Client: The target is a DNA-binding response regulator from Chloroflexota.

Target sequence: MTPALNVVIVDDEPTLAVVMRMLILQEWPHAEVSLFTSPDDLQTGLLEVPAESVVLMDRRLGGMDSYSAIAELLGSRPDLRVVMLSASLGPEEVASARAAGAVAAYEKPGGINAWHQLFAAVMSSAVDA

Starting minibinder: MKLTEEEKKEKLAEMLKQLKKSVDDMKAEELRRFGKLSKKKKEIYDKAAKKLKKMFKEYLEEQ

A model of the two together, with the target as the first chain:
Amino acid sequence: MTPALNVVIVDDEPTLAVVMRMLILQEWPHAEVSLFTSPDDLQTGLLEVPAESVVLMDRRLGGMDSYSAIAELLGSRPDLRVVMLSASLGPEEVASARAAGAVAAYEKPGGINAWHQLFAAVMSSAVDA
Amino acid sequence: MKLTEEEKKEKLAEMLKQLKKSVDDMKAEELRRFGKLSKKKKEIYDKAAKKLKKMFKEYLEEQ
């Protein structure tokens, strides 16, 4: 097996998470995509998360910003690459995500092409790293 | 280059075929891992498929 793309999605909106997974697998059919609904859910399954996985972390999880969860995750798994996704994104949110250790932050798009471009950017960054 | 209406229909059919396969694969994996497909999980997969179908149609109308 060639080196697999390993993607983790952490989002408490399950329909969108499944949409994202389906879109990723259309372009990267050999990728492994895992879904978690919260930082606690991710922590419970962390042993199953492959080395150097890309983590797509929603900014708002269970009514809380995910910045501390990002920092905690990278404290225990510095091999992971965290990209934050947000329904609305301004300079302060980008700065907070980077301060927590995220390699990038993106606003969630509304259309197919924009999602593909976002995933292409995410996957290219993971490969180049 | 603009797609004809016939080309849009053919492209949509292929995209919907691939979507059905993706949904079937996710349902089959759920059955394999957990021995069942819960009603809640089935509803989530079907709702995601419905949303994607709408997104495919909107995308092709713009082509």
């Amino acid at each position: 097996m060639t080196p697999a793309l390993n993607v983790v999605i952490v989002d408490d909106e399950p329909t969108l998470a499944v949409v994202m997974r389906m879109l990723i697998l259309q372009e990267w059919p050999h990728a492994e995509v895992s879904l978690f609904t919260s930082p606690d859910d991710l922590q419970t399954g962390l042993l199953e998360v492959p080395a150097e996985s890309v983590v797509l972390m929603d900014r708002r999880l269970g009514g809380m910003d995910s910045y501390s969860a990002i920092a905690e995750l990278l404290g225990s798994r510095p091999d992971l690459r965290v990209v934050m996704l947000s329904a609305s994104l301004g300079p302060e949110e980008v700065a907070s995500a980077r301060a927590a250790g995220a390699v990038a932050a993106y606003e969630k798009p509304g259309g197919i092409n924009a999602w593909h471009q976002l995933f292409a950017a995410v996957m290219s960054s993971a490969v180049d790293a | 280059m603009k797609l004809t209406e016939e080309e849009k229909k053919e492209k949509l059919a292929e995209m919907l075929k691939q979507l059905k396969k993706s949904v079937d694969d996710m349902k089959a994996e759920e059955l394999r891992r957990f021995g069942k497909l819960s009603k809640k999980k089935k509803e989530i997969y079907d709702k995601a498929a419905k949303k994607l179908k709408k997104m495919f149609k909107e995308y092709l109308e713009e082509q």

Consultant: None of these binders has been made or tested, so structures and outcomes alike are computed rather than measured.

Client: The first step puts glutamate in place of Leu19, which grazes the target's Met22, and leucine in place of Ile44, which packs on its Pro14. Does that make a better binder in the predictions?

Consultant: No, a far worse one, with no reliable pose. A charge near greasy methionine could be costly, as could reshaping the contact with proline. The start remains the reference, our best design so far.

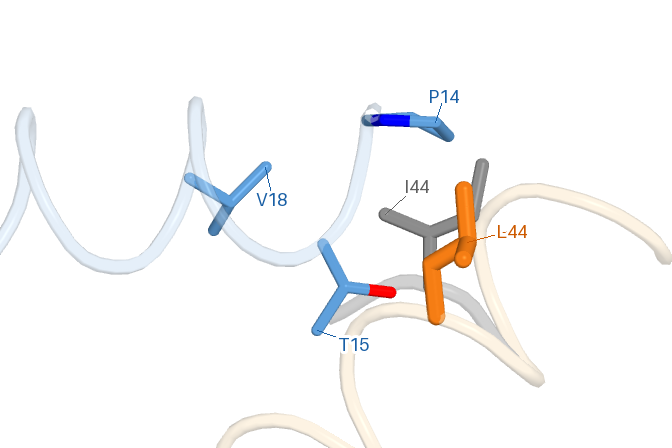
Leucine in place of Ile44, overlaid on the earlier pose near the target's Pro14, Thr15 and Val18 (old side chain gray, new orange, target residues blue). Each close-up shows one of several predicted models, with close polar atoms joined by dashes; the description keeps to bonds found in a majority of the models.

Client: Now tyrosine in place of Ile44, against the target's Pro14, and phenylalanine in place of Tyr59, against its Asn113. Predicted binding: up, down or flat?

Consultant: Sharply down, and the binder's placement becomes uncertain. The ring may be too bulky at 44, or Tyr59's hydroxyl may matter beside polar asparagine.

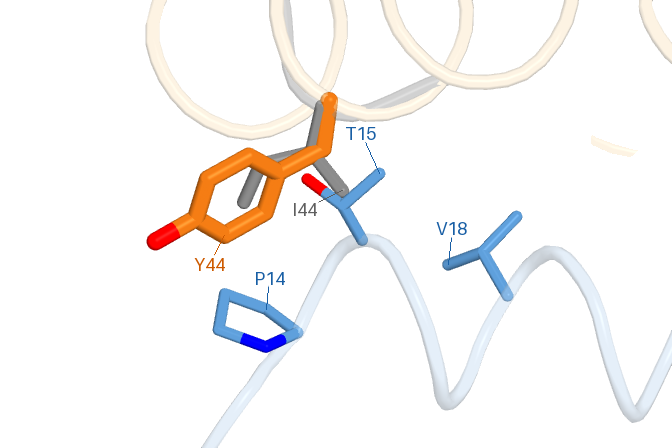
Tyrosine in place of Ile44, overlaid on the earlier pose near the target's Pro14, Thr15 and Val18.

Client: Take isoleucine in place of Leu52, which packs on the target's Val19, Met22 and Leu23, and threonine in place of Tyr59, its Asn113 partner. How does predicted affinity change?

Consultant: It falls steeply, with no convincing complex. Both newcomers branch close to the backbone, which suits helices less well, and threonine lacks tyrosine's reach. Either could be responsible.

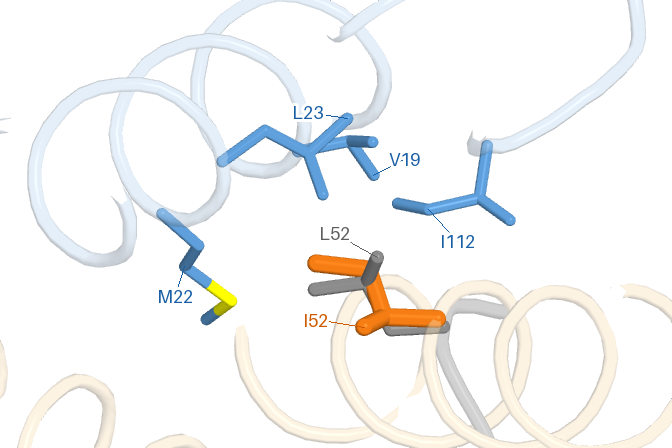
Isoleucine in place of Leu52, with the target's Val19, Met22, Leu23 and Ile112.

Client: The binder's Tyr45 and Ala48 both rest on the target's Val18. Do phenylalanine in place of Tyr45 and leucine in place of Ala48 improve predicted binding?

Consultant: No, it is much worse, and no dependable pose emerges. Alanine lets helices approach closely, so leucine may wedge them apart, though the lost hydroxyl could also count.

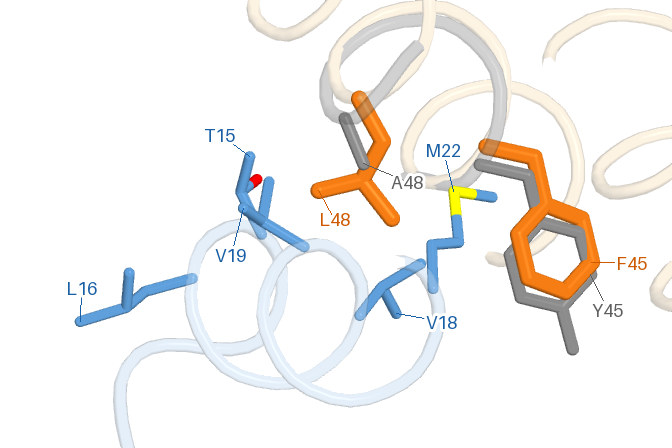
Leucine in place of Ala48 and phenylalanine in place of Tyr45, overlaid on the earlier pose near the target's Thr15, Leu16, Val18, Val19 and Met22.

Client: Next come arginine in place of Gln18, which brushes the target's Gln26, and alanine in place of Val23, which packs on its Met22. Up, down or flat?

Consultant: About flat in the predictions. Arg18 packs on the target's Gln26 and hydrogen-bonds to its backbone, while Ala23 only skims Met22. Gain and loss may cancel, or neither may matter much. The start stays the reference.

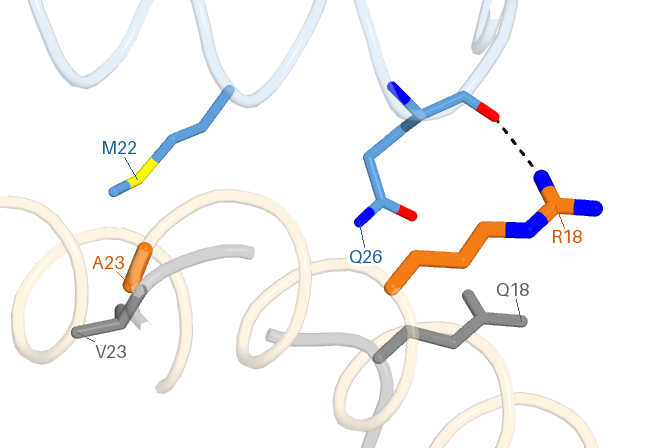
Arginine in place of Gln18 and alanine in place of Val23, with the target's Met22 and Gln26.

Client: Consider isoleucine in place of Tyr45, which lies on the target's Val18, and methionine in place of Leu52, on its Val19, Met22 and Leu23. What happens to predicted affinity?

Consultant: It rises, and this becomes the reference. Met52 keeps leucine's partners, Ile45 merely brushes the target's Met22, and the binder's Val23 stops packing there. Flexible methionine may fit that hydrophobic patch better, or losing the ring at 45 may ease crowding. The contacts alone don't explain the gain.

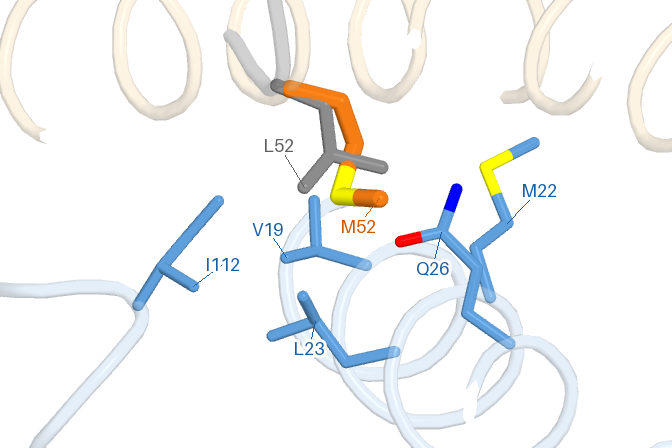
Methionine in place of Leu52, with the target's Val19, Met22, Leu23, Gln26 and Ile112.

Client: In this reference, Phe56 packs on the target's Gln26 and Ile112, and Tyr59 on its Asn113. Do leucine in place of Phe56 and lysine in place of Tyr59 make a better predicted binder?

Consultant: No, a far worse one. Leu56 retains only Ile112, while Lys59 packs on Ile112 and Asn113 and hydrogen-bonds to the latter. That bond apparently cannot make up for losing two broad aromatic surfaces.

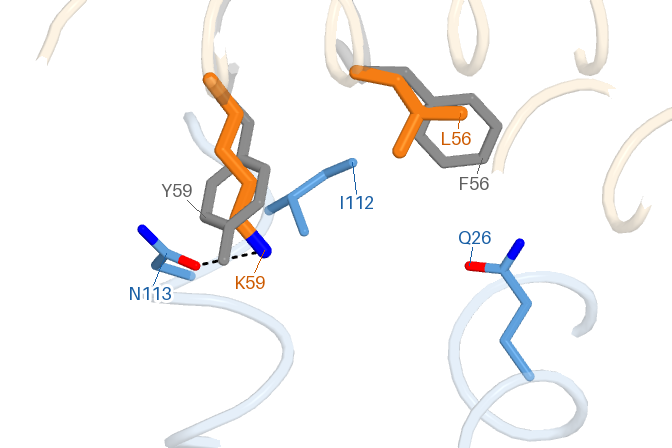
Lysine in place of Tyr59 and leucine in place of Phe56, with the target's Gln26, Ile112 and Asn113.

Client: How about proline in place of Ala48, on the target's Val18, and serine in place of Phe56, on its Gln26 and Ile112? Up, down or flat?

Consultant: Far down, the predictions say, with no settled pose. Proline probably disrupts the binder's second helix, and small, polar serine would leave Ile112 less covered.

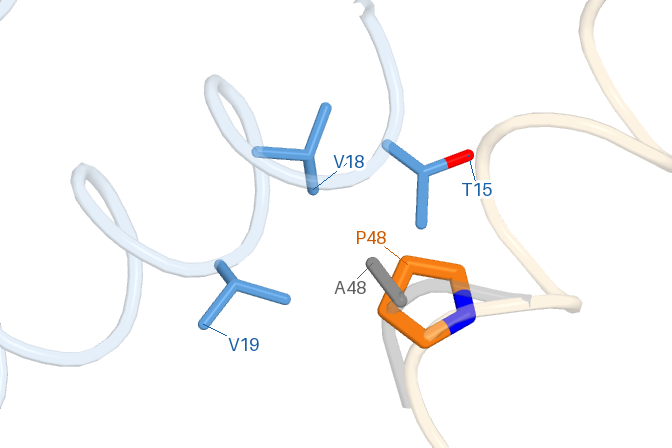
Proline in place of Ala48, overlaid on the earlier pose near the target's Thr15, Val18 and Val19.

Client: Describe the predicted effect of glutamate in place of Ile44, against the target's Pro14, and arginine in place of Lys47, against its Thr15.

Consultant: Predicted affinity drops heavily, and the docking is unreliable. Arginine preserves lysine's charge, so I suspect the glutamate, a poor partner for proline's nonpolar ring, but the edits are not separated.

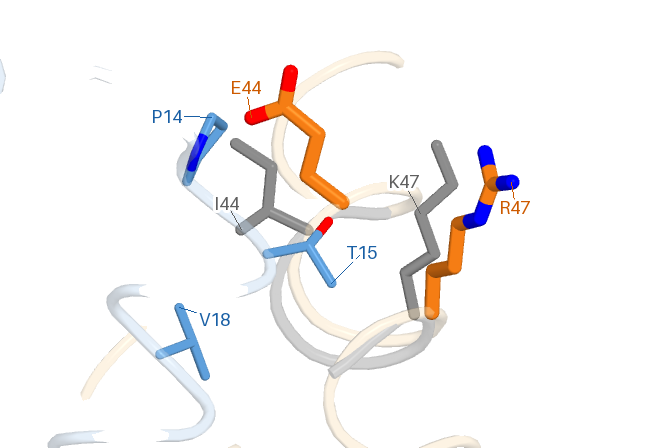
Glutamate in place of Ile44 and arginine in place of Lys47, with the target's Pro14, Thr15 and Val18.

Client: The binder's Ser22 and Val23 only graze the target's Met22. Do alanine in place of Ser22 and proline in place of Val23 help predicted binding?

Consultant: No, it is far worse, with no trustworthy pose. Proline cannot donate a backbone hydrogen bond, so it may kink the first helix even from a position with little target contact.

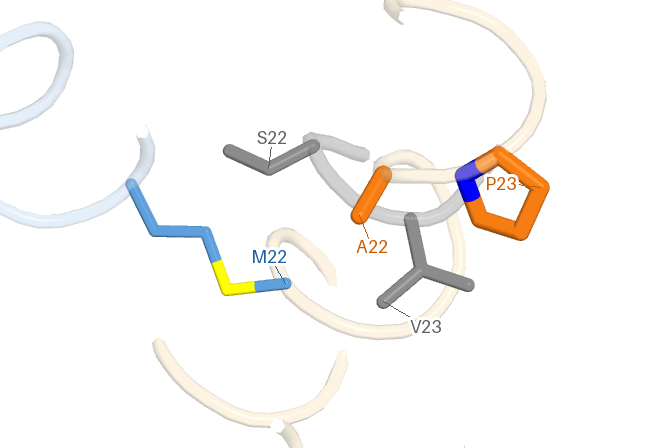
Alanine in place of Ser22 and proline in place of Val23, with the target's Met22.

Client: Then lysine in place of Ser22, beside the target's Met22, and isoleucine in place of Phe56, on its Gln26 and Ile112. Which way does predicted binding go?

Consultant: Steeply down, without a credible complex. Lysine brings bulk and charge near a hydrophobic residue. This is also another loss accompanying removal of the ring at 56, though always with a second edit.

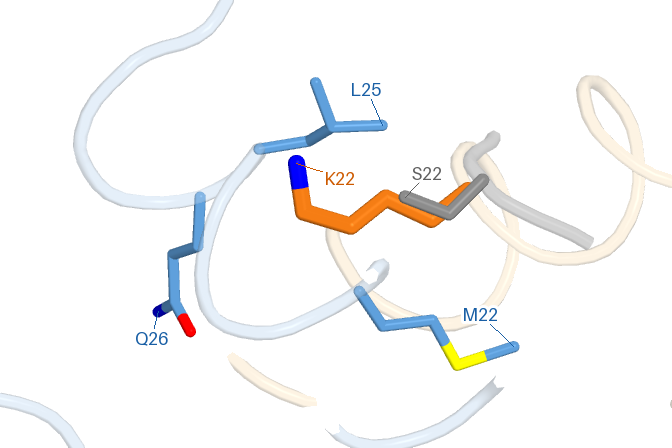
Lysine in place of Ser22, with the target's Met22, Leu25 and Gln26.

Client: What happens to predicted affinity with histidine in place of Gln18, lightly touching the target's Gln26, and valine in place of Ala48, on its Val18?

Consultant: It falls a long way, and the pose is in doubt. Position 18 has already tolerated arginine, so I lean toward crowding at 48, where even valine may be too large.

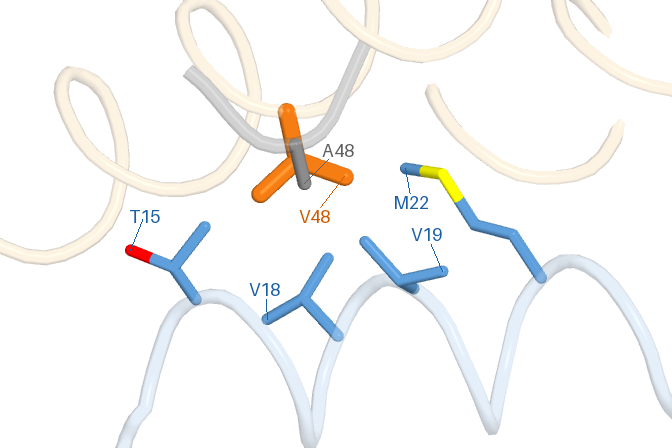
Valine in place of Ala48, with the target's Thr15, Val18, Val19 and Met22.

Client: Take tyrosine in place of Lys27, which has no stable target contact, and tyrosine in place of Phe56, on the target's Gln26 and Ile112. Is that a better predicted binder?

Consultant: Yes, and it becomes the reference. Tyr56 still packs on Ile112 and now hydrogen-bonds to Gln26, which the binder's Gln18 also packs against. Keeping the ring while adding a hydroxyl plausibly suits this partly greasy, partly polar spot. Tyr27 makes no lasting target contact, but could help indirectly.

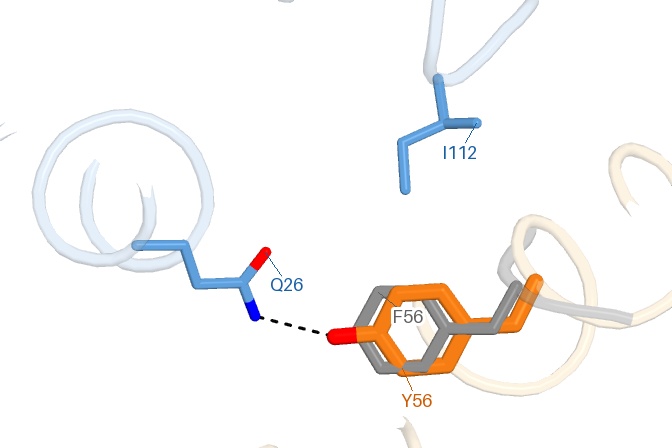
Tyrosine in place of Phe56, with the target's Gln26 and Ile112.

Client: Now phenylalanine in place of Ile45, which skims the target's Met22, and methionine in place of Lys51, which packs on its Val19. Up, down or flat?

Consultant: Far down in the predictions, and the pose shifts. Phe45 finds no steady partner, and Met51 packs on the target's Leu16 instead. The binder's Met15 and Gln18 reach the target's Met22, and Gln18 trades packing on Gln26 for a hydrogen bond. But the binder's Met26 leaves Arg21 and its Ala48 leaves Val18, so the new contacts seem to cost a better fit.

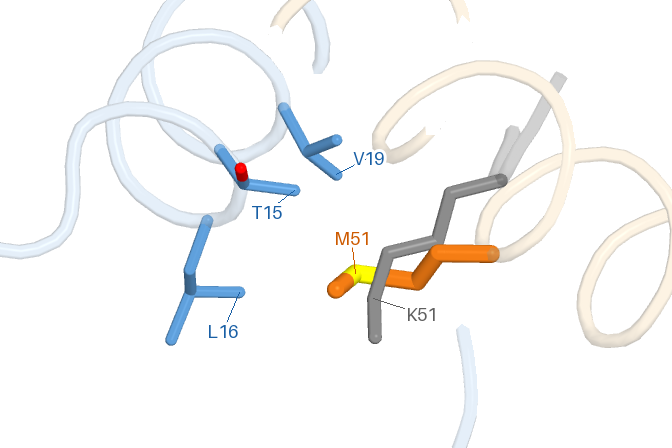
Methionine in place of Lys51, with the target's Thr15, Leu16 and Val19.

Client: Describe the predicted effect of leucine in place of Gln18, packed on the target's Gln26, and glutamate in place of Ala48, on its Val18.

Consultant: Predicted affinity plunges, and no firm pose remains. Glutamate would push bulk and charge against valine, consistent with 48 being cramped. Leucine also gives up a polar group beside the target's glutamine.

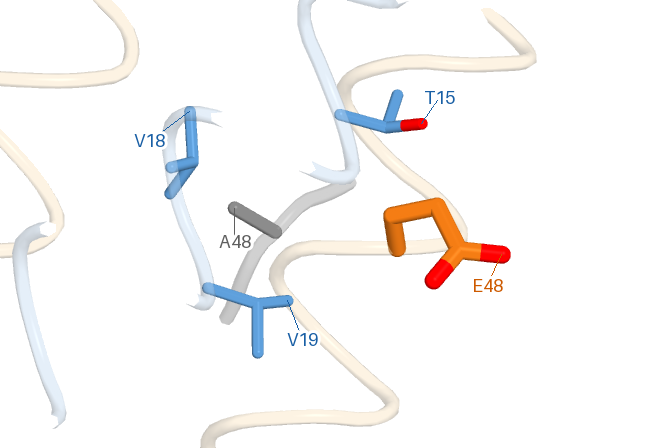
Glutamate in place of Ala48, with the target's Thr15, Val18 and Val19.

Client: The binder's Met26 spans the target's Val18, Arg21 and Met22, and Ile44 meets its Pro14. Do isoleucine in place of Met26 and alanine in place of Ile44 improve the prediction?

Consultant: No, it is much worse. Ile26 keeps Val18 and Arg21 but swaps Met22 for Leu35. Ala44 still meets Pro14, its backbone hydrogen-bonds to Thr15, and Ala48 also packs on Thr15. Meanwhile Gln18's packing and Tyr56's hydrogen bond to the target's Gln26 both vanish. Shorter side chains may draw one end in at the other's expense.

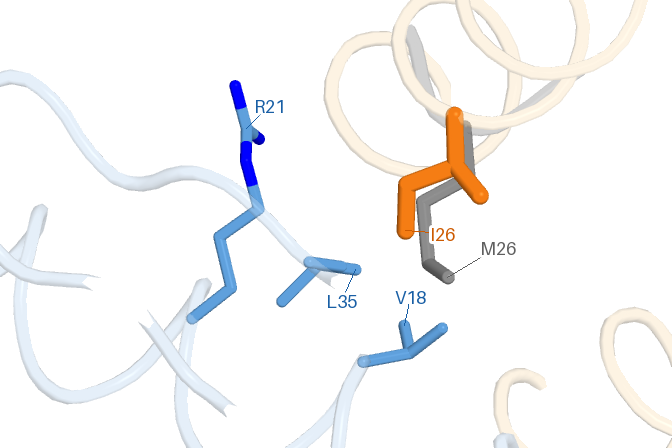
Isoleucine in place of Met26, with the old binder overlaid on the new pose, near the target's Val18, Arg21 and Leu35.

Client: Suppose we restore tyrosine in place of Ile45, grazing the target's Met22, and leucine in place of Met52, on its Val19, Met22 and Leu23. Up, down or flat?

Consultant: Predicted binding goes down. Tyr45 regains the target's Val18, but Leu52 misses Val19, and the binder's Gln18 stops packing on Gln26. This supports the earlier pair of edits, perhaps through methionine's reach, without dividing the credit.

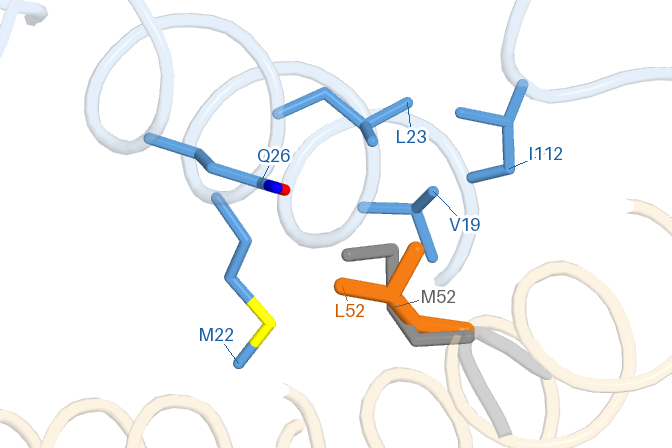
Leucine in place of Met52, with the target's Val19, Met22, Leu23, Gln26 and Ile112.

Client: How does predicted affinity respond to tyrosine in place of Ala48, on the target's Val18, and tryptophan in place of Met55, on its Gly111 and Ile112?

Consultant: It falls sharply, with no reliable placement. Both rings may be too large: 48 seems tight, and Met55 lies against a glycine-containing loop, where a rigid side chain could strike the backbone.

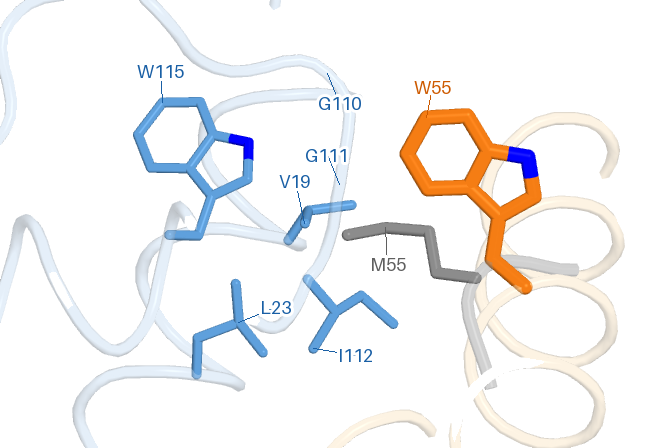
Tryptophan in place of Met55, with the target's Val19, Leu23, Gly110, Gly111, Ile112 and Trp115.

Client: Do tryptophan in place of Met26, across the target's Val18, Arg21 and Met22, and valine in place of Met55, on its Gly111 and Ile112, make a better predicted binder?

Consultant: No, a far worse one, with no clear pose. Tryptophan may overfill one site while valine falls short of the other. Long, flexible methionine appears to suit both.

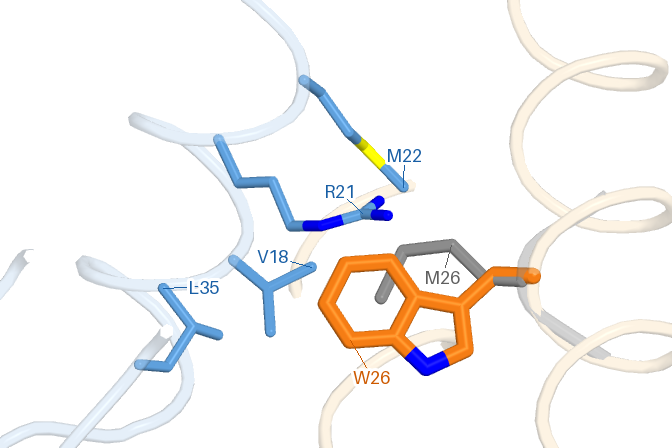
Tryptophan in place of Met26, overlaid on the earlier pose near the target's Val18, Arg21, Met22 and Leu35.

Client: Which design is best overall?

Consultant: The reference carrying tyrosine in place of Lys27, isoleucine in place of Tyr45, methionine in place of Leu52 and tyrosine in place of Phe56. It is predicted to bind far better than the start, with a confidently modelled interface.

Final sequence: MKLTEEEKKEKLAEMLKQLKKSVDDMYAEELRRFGKLSKKKKEIIDKAAKKMKKMYKEYLEEQ

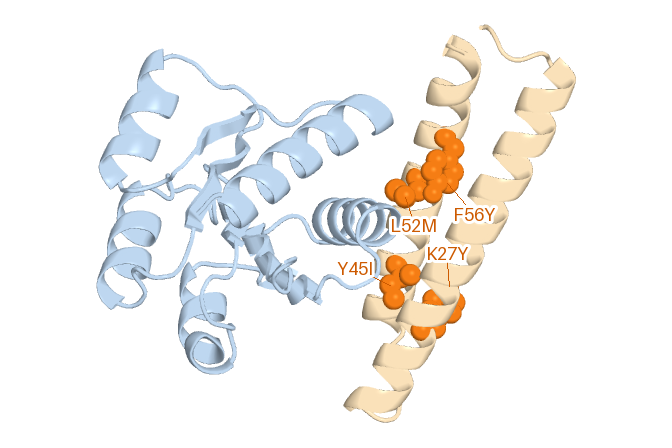
The final complex, target pale blue and binder pale orange, with side chains that differ from the start as orange spheres.

Client: So what does this target want from a binder?

Consultant: The predictions favor close hydrophobic packing along the target's helix from Pro14 to Leu23. The binder's Ile44 meets Pro14, a small Ala48 sits against Val18, and Lys51 lies on Val19. Flexible methionines cover much of the rest: Met26 on Val18, Arg21 and Met22, Met52 on Val19, Met22 and Leu23, and Met55 on Gly111 and Ile112.

At the more polar end, they favor rings and hydrogen-bonding groups. The binder's Tyr56 packs on the target's Ile112 and bonds to its Gln26, with Gln18 alongside, while Tyr59 rests on the target's Asn113.

They disfavor replacing the binder's Ala48 or Ile44, putting proline within its helices, removing the rings at 56 and 59, and using bulky or branched substitutes for those methionines. Every step pairs two edits, so each single-position preference is an inference, and an extra contact alone is no promise of better predicted binding.